User: Large ribosomal subunit protein bL12 from Shewanella halifaxensis offers a site where nonpolar side chains lie among charged ones. How does a minibinder cover the greasy surface without burying charges that have no partner?

Target: MSITKDQILEALAAMSVMEVVELIEAMEEKFGVSAAAAVVSGGGEAAAAEEKTEFDVILTSHGANKVAVIKALRGATGLGLKEAKTMAESSPIAVKEAISKEEADALKADLEAAGAEVEIK

Starting binder: SHETPAEEKERRRLFAELILLMKRAAFNILKLQAQGKDSKAFESALKDIVANVYLAMMNLDIDGLKEQKKRVKELIKEIMAAQ

Predicted starting complex, target first:
């Protein structure tokens, strides 16, 4: 146990949120687990809690046309290009959460038209 | 430092869940930032959770991971309420 929590927090203090995402992905690699395996193995009750007519749109794969999917993600999320590209590359990932069924269906259709694989939960 | 196979399976399952939850929190913070909204308190909370998850994995601390799962779920709810 050579590193303390305070040392870790000091390193994190200067990081942007995008850099934190990069760290989280490095941790995933370091400890040898896959986020995709967690989705399959049923680790997904985190969203189950609050609003009843709510749905989450999960990008499971950006497919072959990543550029088209990034454009669709920018429109759906308001994210900048770099952030939307990182979201597409971080699949499986929630694109929008706690939205109506109509909104979820429309977003799924838009992403699938761009070539993505999408799941509504 | 020696854990049973069942404990290892549970720890790794919790960690995989936490990876997804921490990334969800991060991207929801990015959405707030894109809207021009203040996110500093949420950033600090996420960074604390990430640090604790890292240490819990290094220490084989299943209870620590369970605590951070609860914390990050609450954080996501708070971020979504701020949108």
């Amino acid at each position: 146990m050579s590193i303390t929590k305070d040392q870790i927090l000091e390193a994190l203090a200067a990081m942007s949120v995008m850099e934190v995402v990069e760290l989280i992905e490095a941790m995933e690699e370091k400890f040898g687990v896959s986020a995709a395996a967690a989705v399959v193995s049923g680790g997904g009750e985190a969203a189950a809690a609050e609003e009843k007519t709510e749905f989450d749109v999960i990008l499971t794969s950006h497919g072959a046309n990543k550029v088209a999917v990034i454009k669709a993600l920018r429109g759906a999320t308001g994210l900048g290009l770099k952030e939307a590209k990182t979201m597409a590359e971080s699949s499986p990932i929630a694109v929008k959460e706690a939205i109506s069924k109509e909104e979820a269906d429309a977003l799924k259709a838009d992403l699938e038209a761009a070539g993505a694989e999408v799941e509504i939960k | 430092s020696h854990e049973t196979p069942a404990e290892e399976k549970e720890r790794r399952r919790l960690f995989a869940e936490l990876i997804l939850l921490m990334k969800r929190a991060a991207f929801n913070i990015l959405k707030l930032q894109a809207q021009g909204k203040d996110s500093k308190a949420f950033e600090s909370a996420l960074k604390d959770i990430v640090a604790n998850v890292y240490l819990a994995m290094m220490n084989l601390d299943i209870d620590g991971l369970k605590e951070q799962k609860k914390r990050v779920k609450e954080l996501i709810k708070e971020i979504m309420a701020a949108q």

Model: Each edit to the binder probes that balance and is compared with the best design so far. All structures here are predicted, and the binding outcomes are computed from them rather than measured.

User: Binder Asp48, in helix 2, forms a salt bridge with target Lys5. Does Asp48→Asn enhance predicted affinity?

Model: No, it is comparable. Asn48 only grazes target Lys5 and Leu9, which suggests the bridge is dispensable.

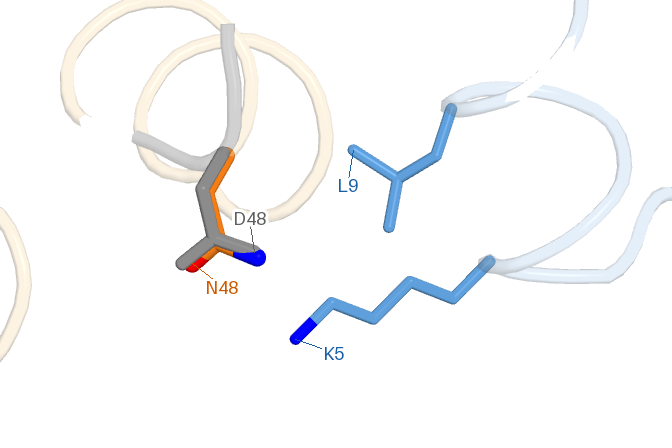
Asp48→Asn, with the old side chain gray, the new one orange, and target Lys5 and Leu9 blue. These views use one predicted model apiece and draw its polar contacts as dashes; the text follows the consensus of the predictions, so the two can differ.

User: Binder Glu17, in helix 1, just brushes target Ala38. Is binding predicted to be better with Glu17→Ser?

Model: No, about the same. Ser17 makes no lasting contact, and there is probably little to lose here.

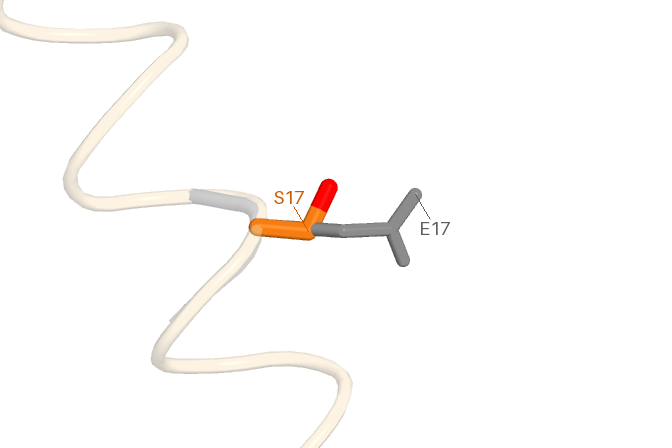
Glu17→Ser, with the old binder overlaid on the new pose and no target residue near enough to draw.

User: Binder Met80, in helix 3, rests against target Glu97. What's the verdict on Met80→Arg?

Model: Favourable: predicted binding improves, and the edit is carried forward. Arg80 keeps that contact and adds a salt bridge, so a positive charge likely suits this acidic strand residue. Binder Arg24 also pairs with target Asp56.

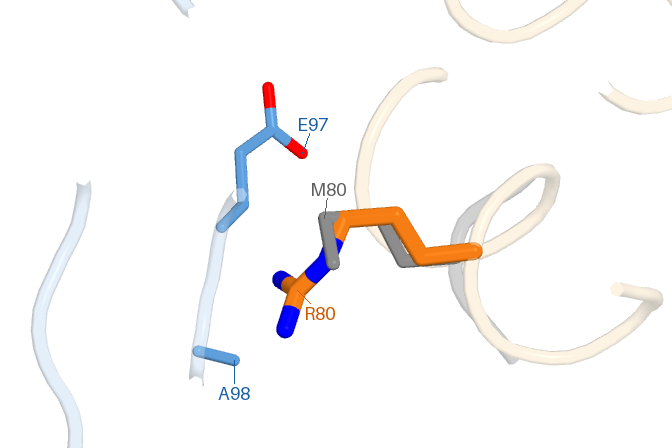
Met80→Arg with target Glu97 and Ala98.

User: Binder Lys31, in helix 1, touches target Thr77 and Leu79 and hydrogen-bonds to the target's Val95 backbone. Does Lys31→Trp enhance predicted affinity over the best design so far?

Model: No, it is diminished. Trp31 keeps the hydrogen bond and spreads over target Leu79, Met87 and Ala94 through Glu97. The broader contact doesn't explain the loss, though a rigid ring may fit less comfortably than flexible lysine.

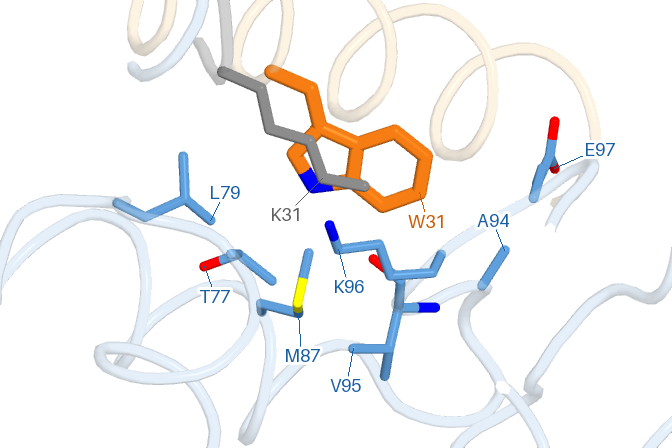
Lys31→Trp with target Thr77, Leu79, Met87 and Ala94 through Glu97.

User: Binder Lys23, in helix 1, lies against target Ile24, pairs with target Glu25 and hydrogen-bonds to the target's Ser90 backbone. Is modelled binding better with Lys23→Leu?

Model: No, far worse. No reliable pose emerges, so the new contacts are unknown. Leucine's side chain can make neither polar interaction, which probably removes a link between separate stretches of the target.

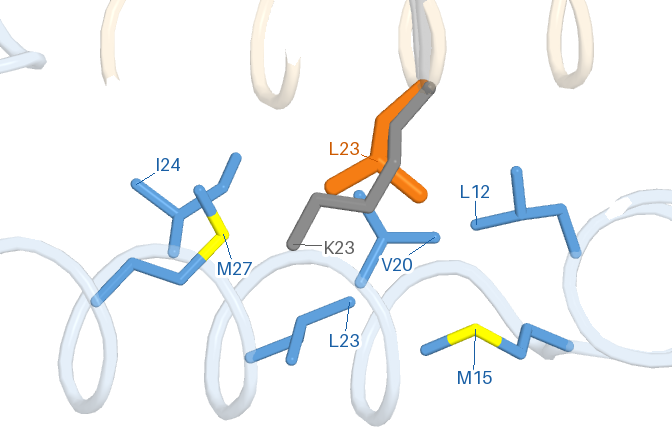
Lys23→Leu, with the old binder overlaid on the new pose, beside target Val20, Leu23, Ile24 and Met27.

User: Binder Gln33 skims target Val17. What's the verdict on Gln33→Tyr?

Model: Unfavourable, with slightly weaker predicted binding. Tyr33 finds no stable partner, and the dip has no clear local explanation.

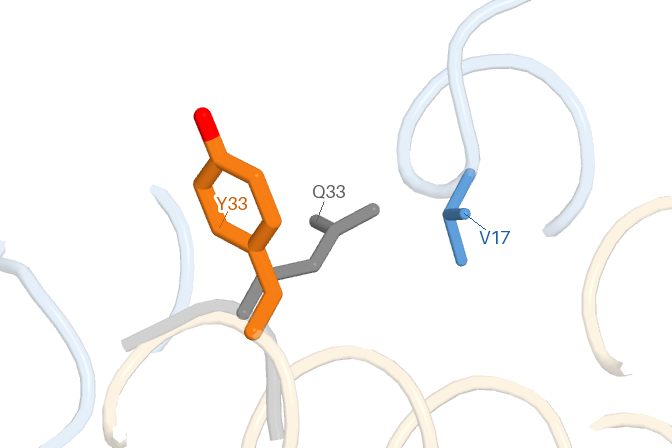
Gln33→Tyr with target Val17.

User: Binder Phe15, in helix 1, sits against target Met27, Glu28, Phe31 and Val33. Does Phe15→Asn enhance computed affinity?

Model: No, it is comparable. Asn15 hardly reaches target Val33, but binder Ile19 picks up target Met27, perhaps compensating for the missing ring.

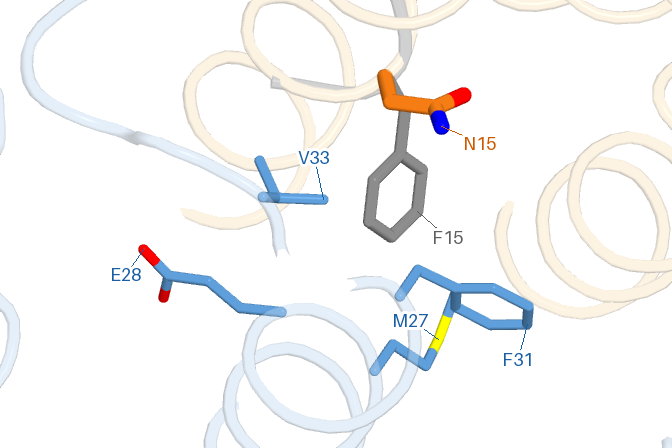
Phe15→Asn with target Met27, Glu28, Phe31 and Val33.

User: Binder Asp48 and Arg80 pair with target Lys5 and Glu97 respectively, while binder Val50 touches target Ile24 and Met27. Is predicted binding better with Asp48→Tyr, Val50→Ile and Arg80→Lys together?

Model: No, worse. Tyr48 trades its bridge for contact with target Leu9, Ile50 keeps the same partners, and Lys80 retains the bridge without the packing. No single edit can be blamed.

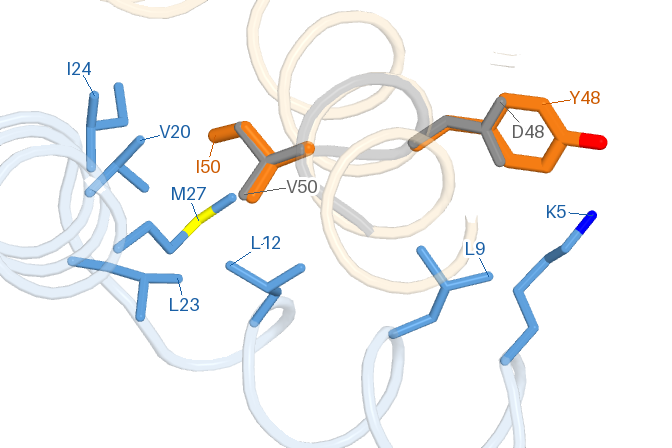
Val50→Ile and Asp48→Tyr with target Lys5, Leu9, Ile24 and Met27.

User: Binder Glu17 grazes target Ala38, Gly42 and Gly43. In helix 2, binder Val53 meets target Met27, and binder Met58 meets target Phe31. What's the verdict on Glu17→Gln, Val53→Thr and Met58→Glu?

Model: Unfavourable, with weaker predicted binding. Gln17 hydrogen-bonds to the target's Gly43 backbone, Thr53 still meets target Met27, and Glu58 makes only glancing contacts. Binder Arg80 loses its salt bridge, which may contribute, but the edits' effects can't be separated.

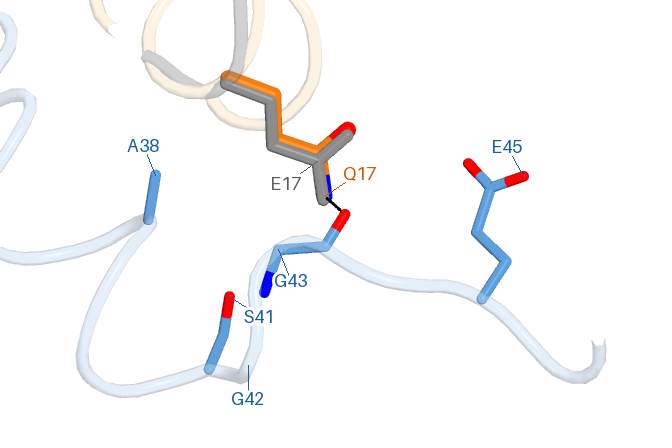
Glu17→Gln with target Ala38, Gly42 and Gly43.

User: Is modelled binding better with Met58→Glu alone, replacing the methionine that touches target Phe31?

Model: No, about the same. Glu58 forms a salt bridge with target Lys30, plausibly offsetting the lost nonpolar contact.

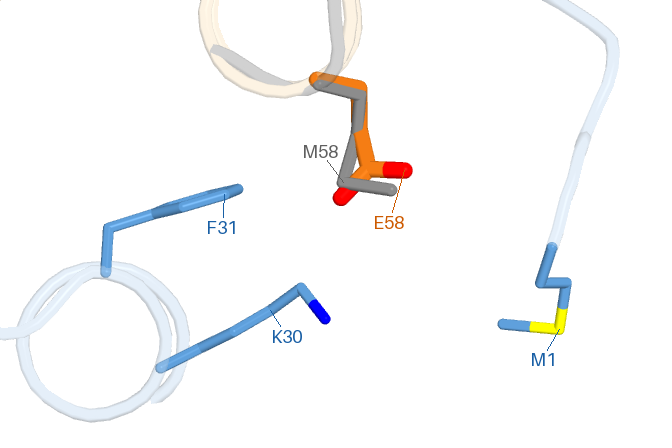
Met58→Glu with target Met1, Lys30 and Phe31.

User: Binder Phe15 covers the patch around target Phe31, binder Leu20 touches target Ala35, Val39 and Pro92, and binder Val53 meets target Met27. Do Phe15→Lys, Leu20→Ile and Val53→Phe enhance predicted affinity?

Model: No, it is diminished. Lys15 keeps only target Phe31, Ile20 keeps only target Pro92, and Phe53 adds target Phe31. Reduced reach at position 20 or bulk at 53 could be responsible, but neither is isolated.

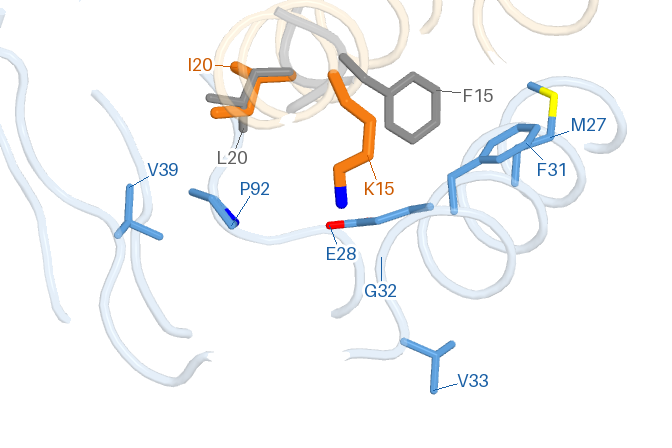
Phe15→Lys and Leu20→Ile with target Phe31, Val33, Val39 and Pro92.

User: Binder Ala26 lightly touches target Val17 and Val21. Is binding expected to be better with Ala26→Ile?

Model: No, worse. Ile26 presses against target Val17, Val20 and Val21, while binder Phe27 loses target Val21. The larger side chain may crowd its neighbour.

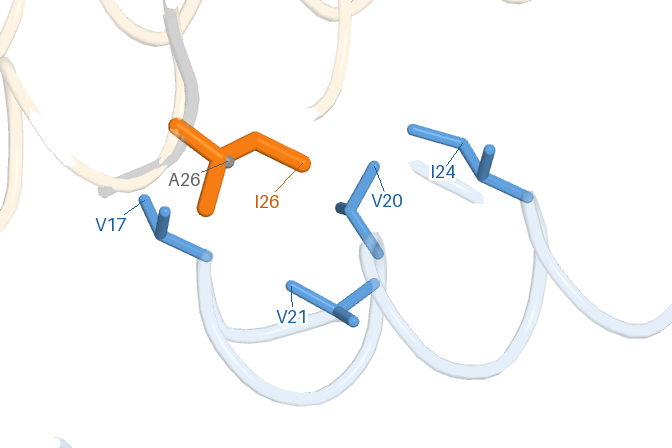
Ala26→Ile with target Val17, Val20, Val21 and Ile24.

User: What's the verdict on Asp48→Ser, at the binder's salt bridge to target Lys5?

Model: Neutral. Predicted binding is essentially unchanged. Ser48 merely brushes target Leu9, again suggesting that this bridge adds little.

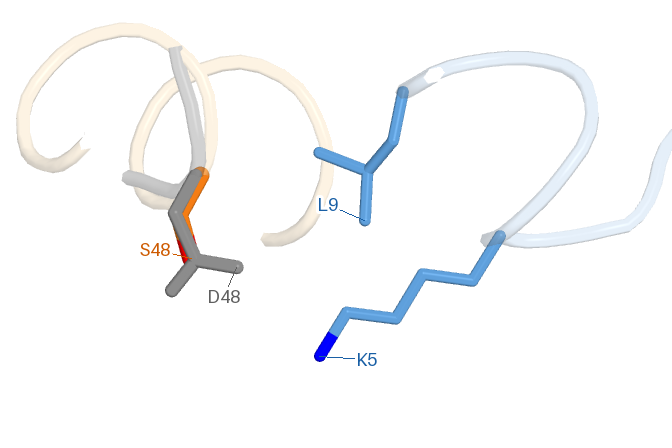
Asp48→Ser with target Lys5 and Leu9.

User: Binder Val53 leans on target Met27. Does Val53→Lys enhance modelled affinity?

Model: No, it is comparable. Lys53 keeps that contact, probably through the hydrocarbon part of its side chain.

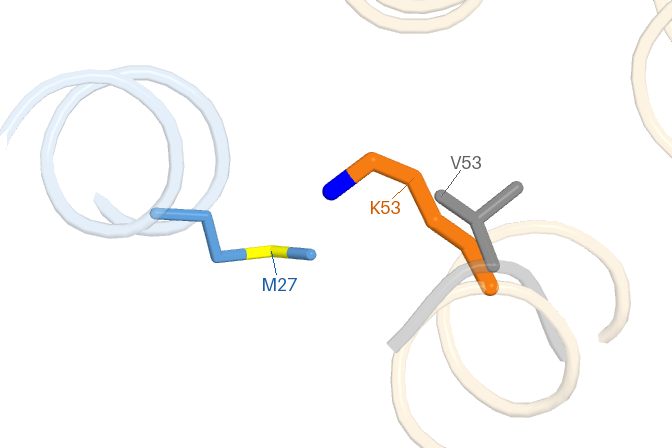
Val53→Lys with target Met27.

User: Is predicted binding better with Phe15→Lys alone, removing the ring from target Met27, Glu28, Phe31 and Val33?

Model: No, about the same. Lys15 hydrogen-bonds to the target's Phe31 backbone and touches target Val33. Binder Ile19 again reaches target Met27, so the ring appears replaceable.

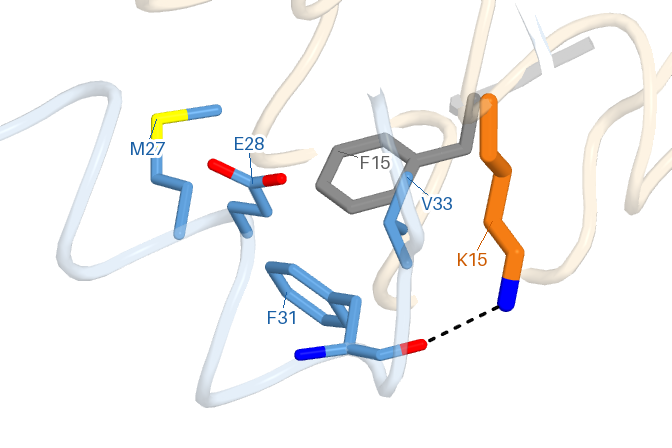
Phe15→Lys with target Met27, Glu28, Phe31 and Val33.

User: Binder Leu46, in helix 2, contacts target Val20. What's the verdict on Leu46→Val?

Model: Favourable: predicted binding improves slightly, and Val46 joins Arg80 in the best design so far. Val46 has no persistent target contact. Binder Arg12 gains a hydrogen bond to the target's Gly32 backbone, but that also appears in poorer designs, so the contacts leave the gain unexplained.

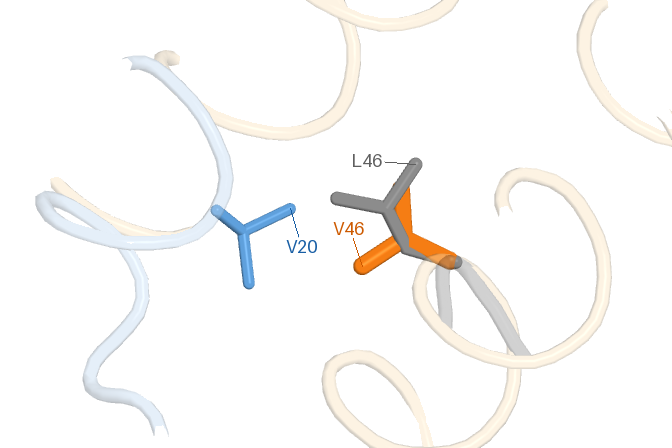
Leu46→Val with target Val20.

User: Binder Arg12 hydrogen-bonds to the backbone of target Phe31 and Gly32 and touches target Val33. Binder Ala34 grazes target Gly78, and binder Asn52 hydrogen-bonds to target Lys5. Do Arg12→Tyr, Ala34→Tyr and Asn52→Gln enhance predicted affinity?

Model: No, it is greatly diminished. Tyr12 lies on target Phe31 and Val33, Tyr34 on the target's Gly78 to Gly80, and Gln52 on target Lys5. Hydrogen bonds vanish at binder positions 12, 52 and also 31. Trading them for packing may be costly, though no edit is isolated.

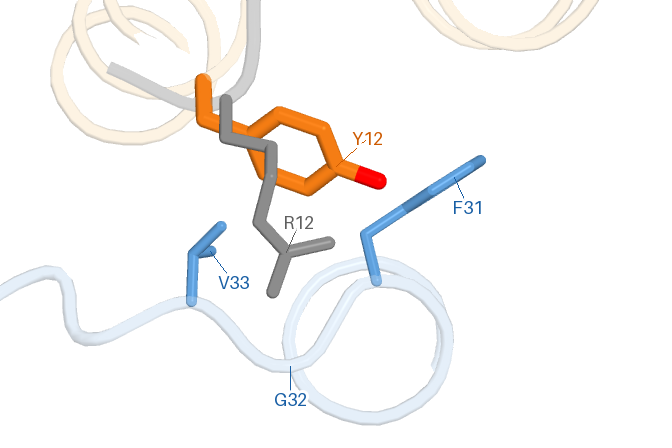
Arg12→Tyr with target Phe31, Gly32 and Val33.

User: Binder Glu8 has no stable target contact, binder Phe15 covers the patch around target Phe31, and binder Leu20 touches target Ala35, Val39 and Pro92. Is predicted binding better with Glu8→Arg, Phe15→Gly and Leu20→Tyr?

Model: Yes, better, and all three are kept. Arg8 remains without a steady partner, Gly15 skims target Val33, and Tyr20 lies against target Val39 and Ile93. Binder Ala16 and Ile19 take up target Val33 and Met27 respectively. Helix 1 may settle more snugly, but the credit belongs to the combination.

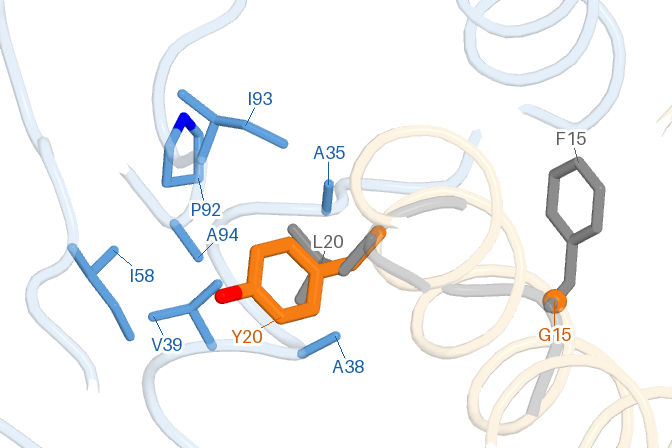
Leu20→Tyr and Phe15→Gly with target Ala35, Val39, Pro92 and Ile93.

User: Which design is best overall?

Model: The one carrying Glu8→Arg, Phe15→Gly, Leu20→Tyr, Leu46→Val and Met80→Arg. It is predicted to bind far better than the start, with a confidently modelled interface.

Final binder: SHETPAERKERRRLGAELIYLMKRAAFNILKLQAQGKDSKAFESAVKDIVANVYLAMMNLDIDGLKEQKKRVKELIKEIRAAQ

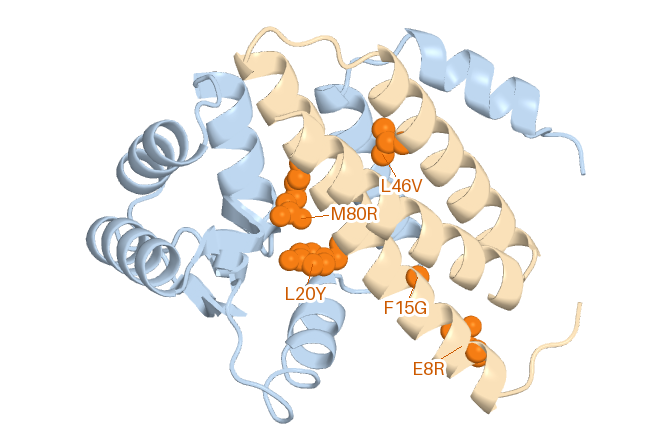
The final complex, with the target pale blue, the binder pale orange, and side chains that differ from the start as orange spheres.

User: What does this target want from a binder?

Model: The predictions favour a nonpolar core flanked by long, positively charged side chains. Binder Ile19, Met22 and Val50 cover target Ile24, binder Tyr54 and Met57 cover target Phe31, and binder Phe27 and Leu30 span the target helices bearing Val17 and Met87. Most of this core is never edited, so its importance is inferred from contacts.

Around it, the favoured design has binder Lys23 at target Glu25 and Ser90, binder Lys31 at the target's Val95 backbone, and binder Arg24 and Arg80 at target Glu97, although Arg80 ends up touching it without a salt bridge. Single edits support Lys23, Lys31 and Arg80, and modestly support Val46. Evidence for the binder's hydrogen-bonding Arg12 and aromatic Tyr20 comes only from combinations.

Binder positions 15, 17, 48, 53 and 58 individually tolerate the polar or charged replacements tried alone. The predictions argue against leucine at 23, a large ring at 31 and extra bulk at 26, and mildly against tyrosine at 33. Touching more of this target does not by itself improve predicted binding.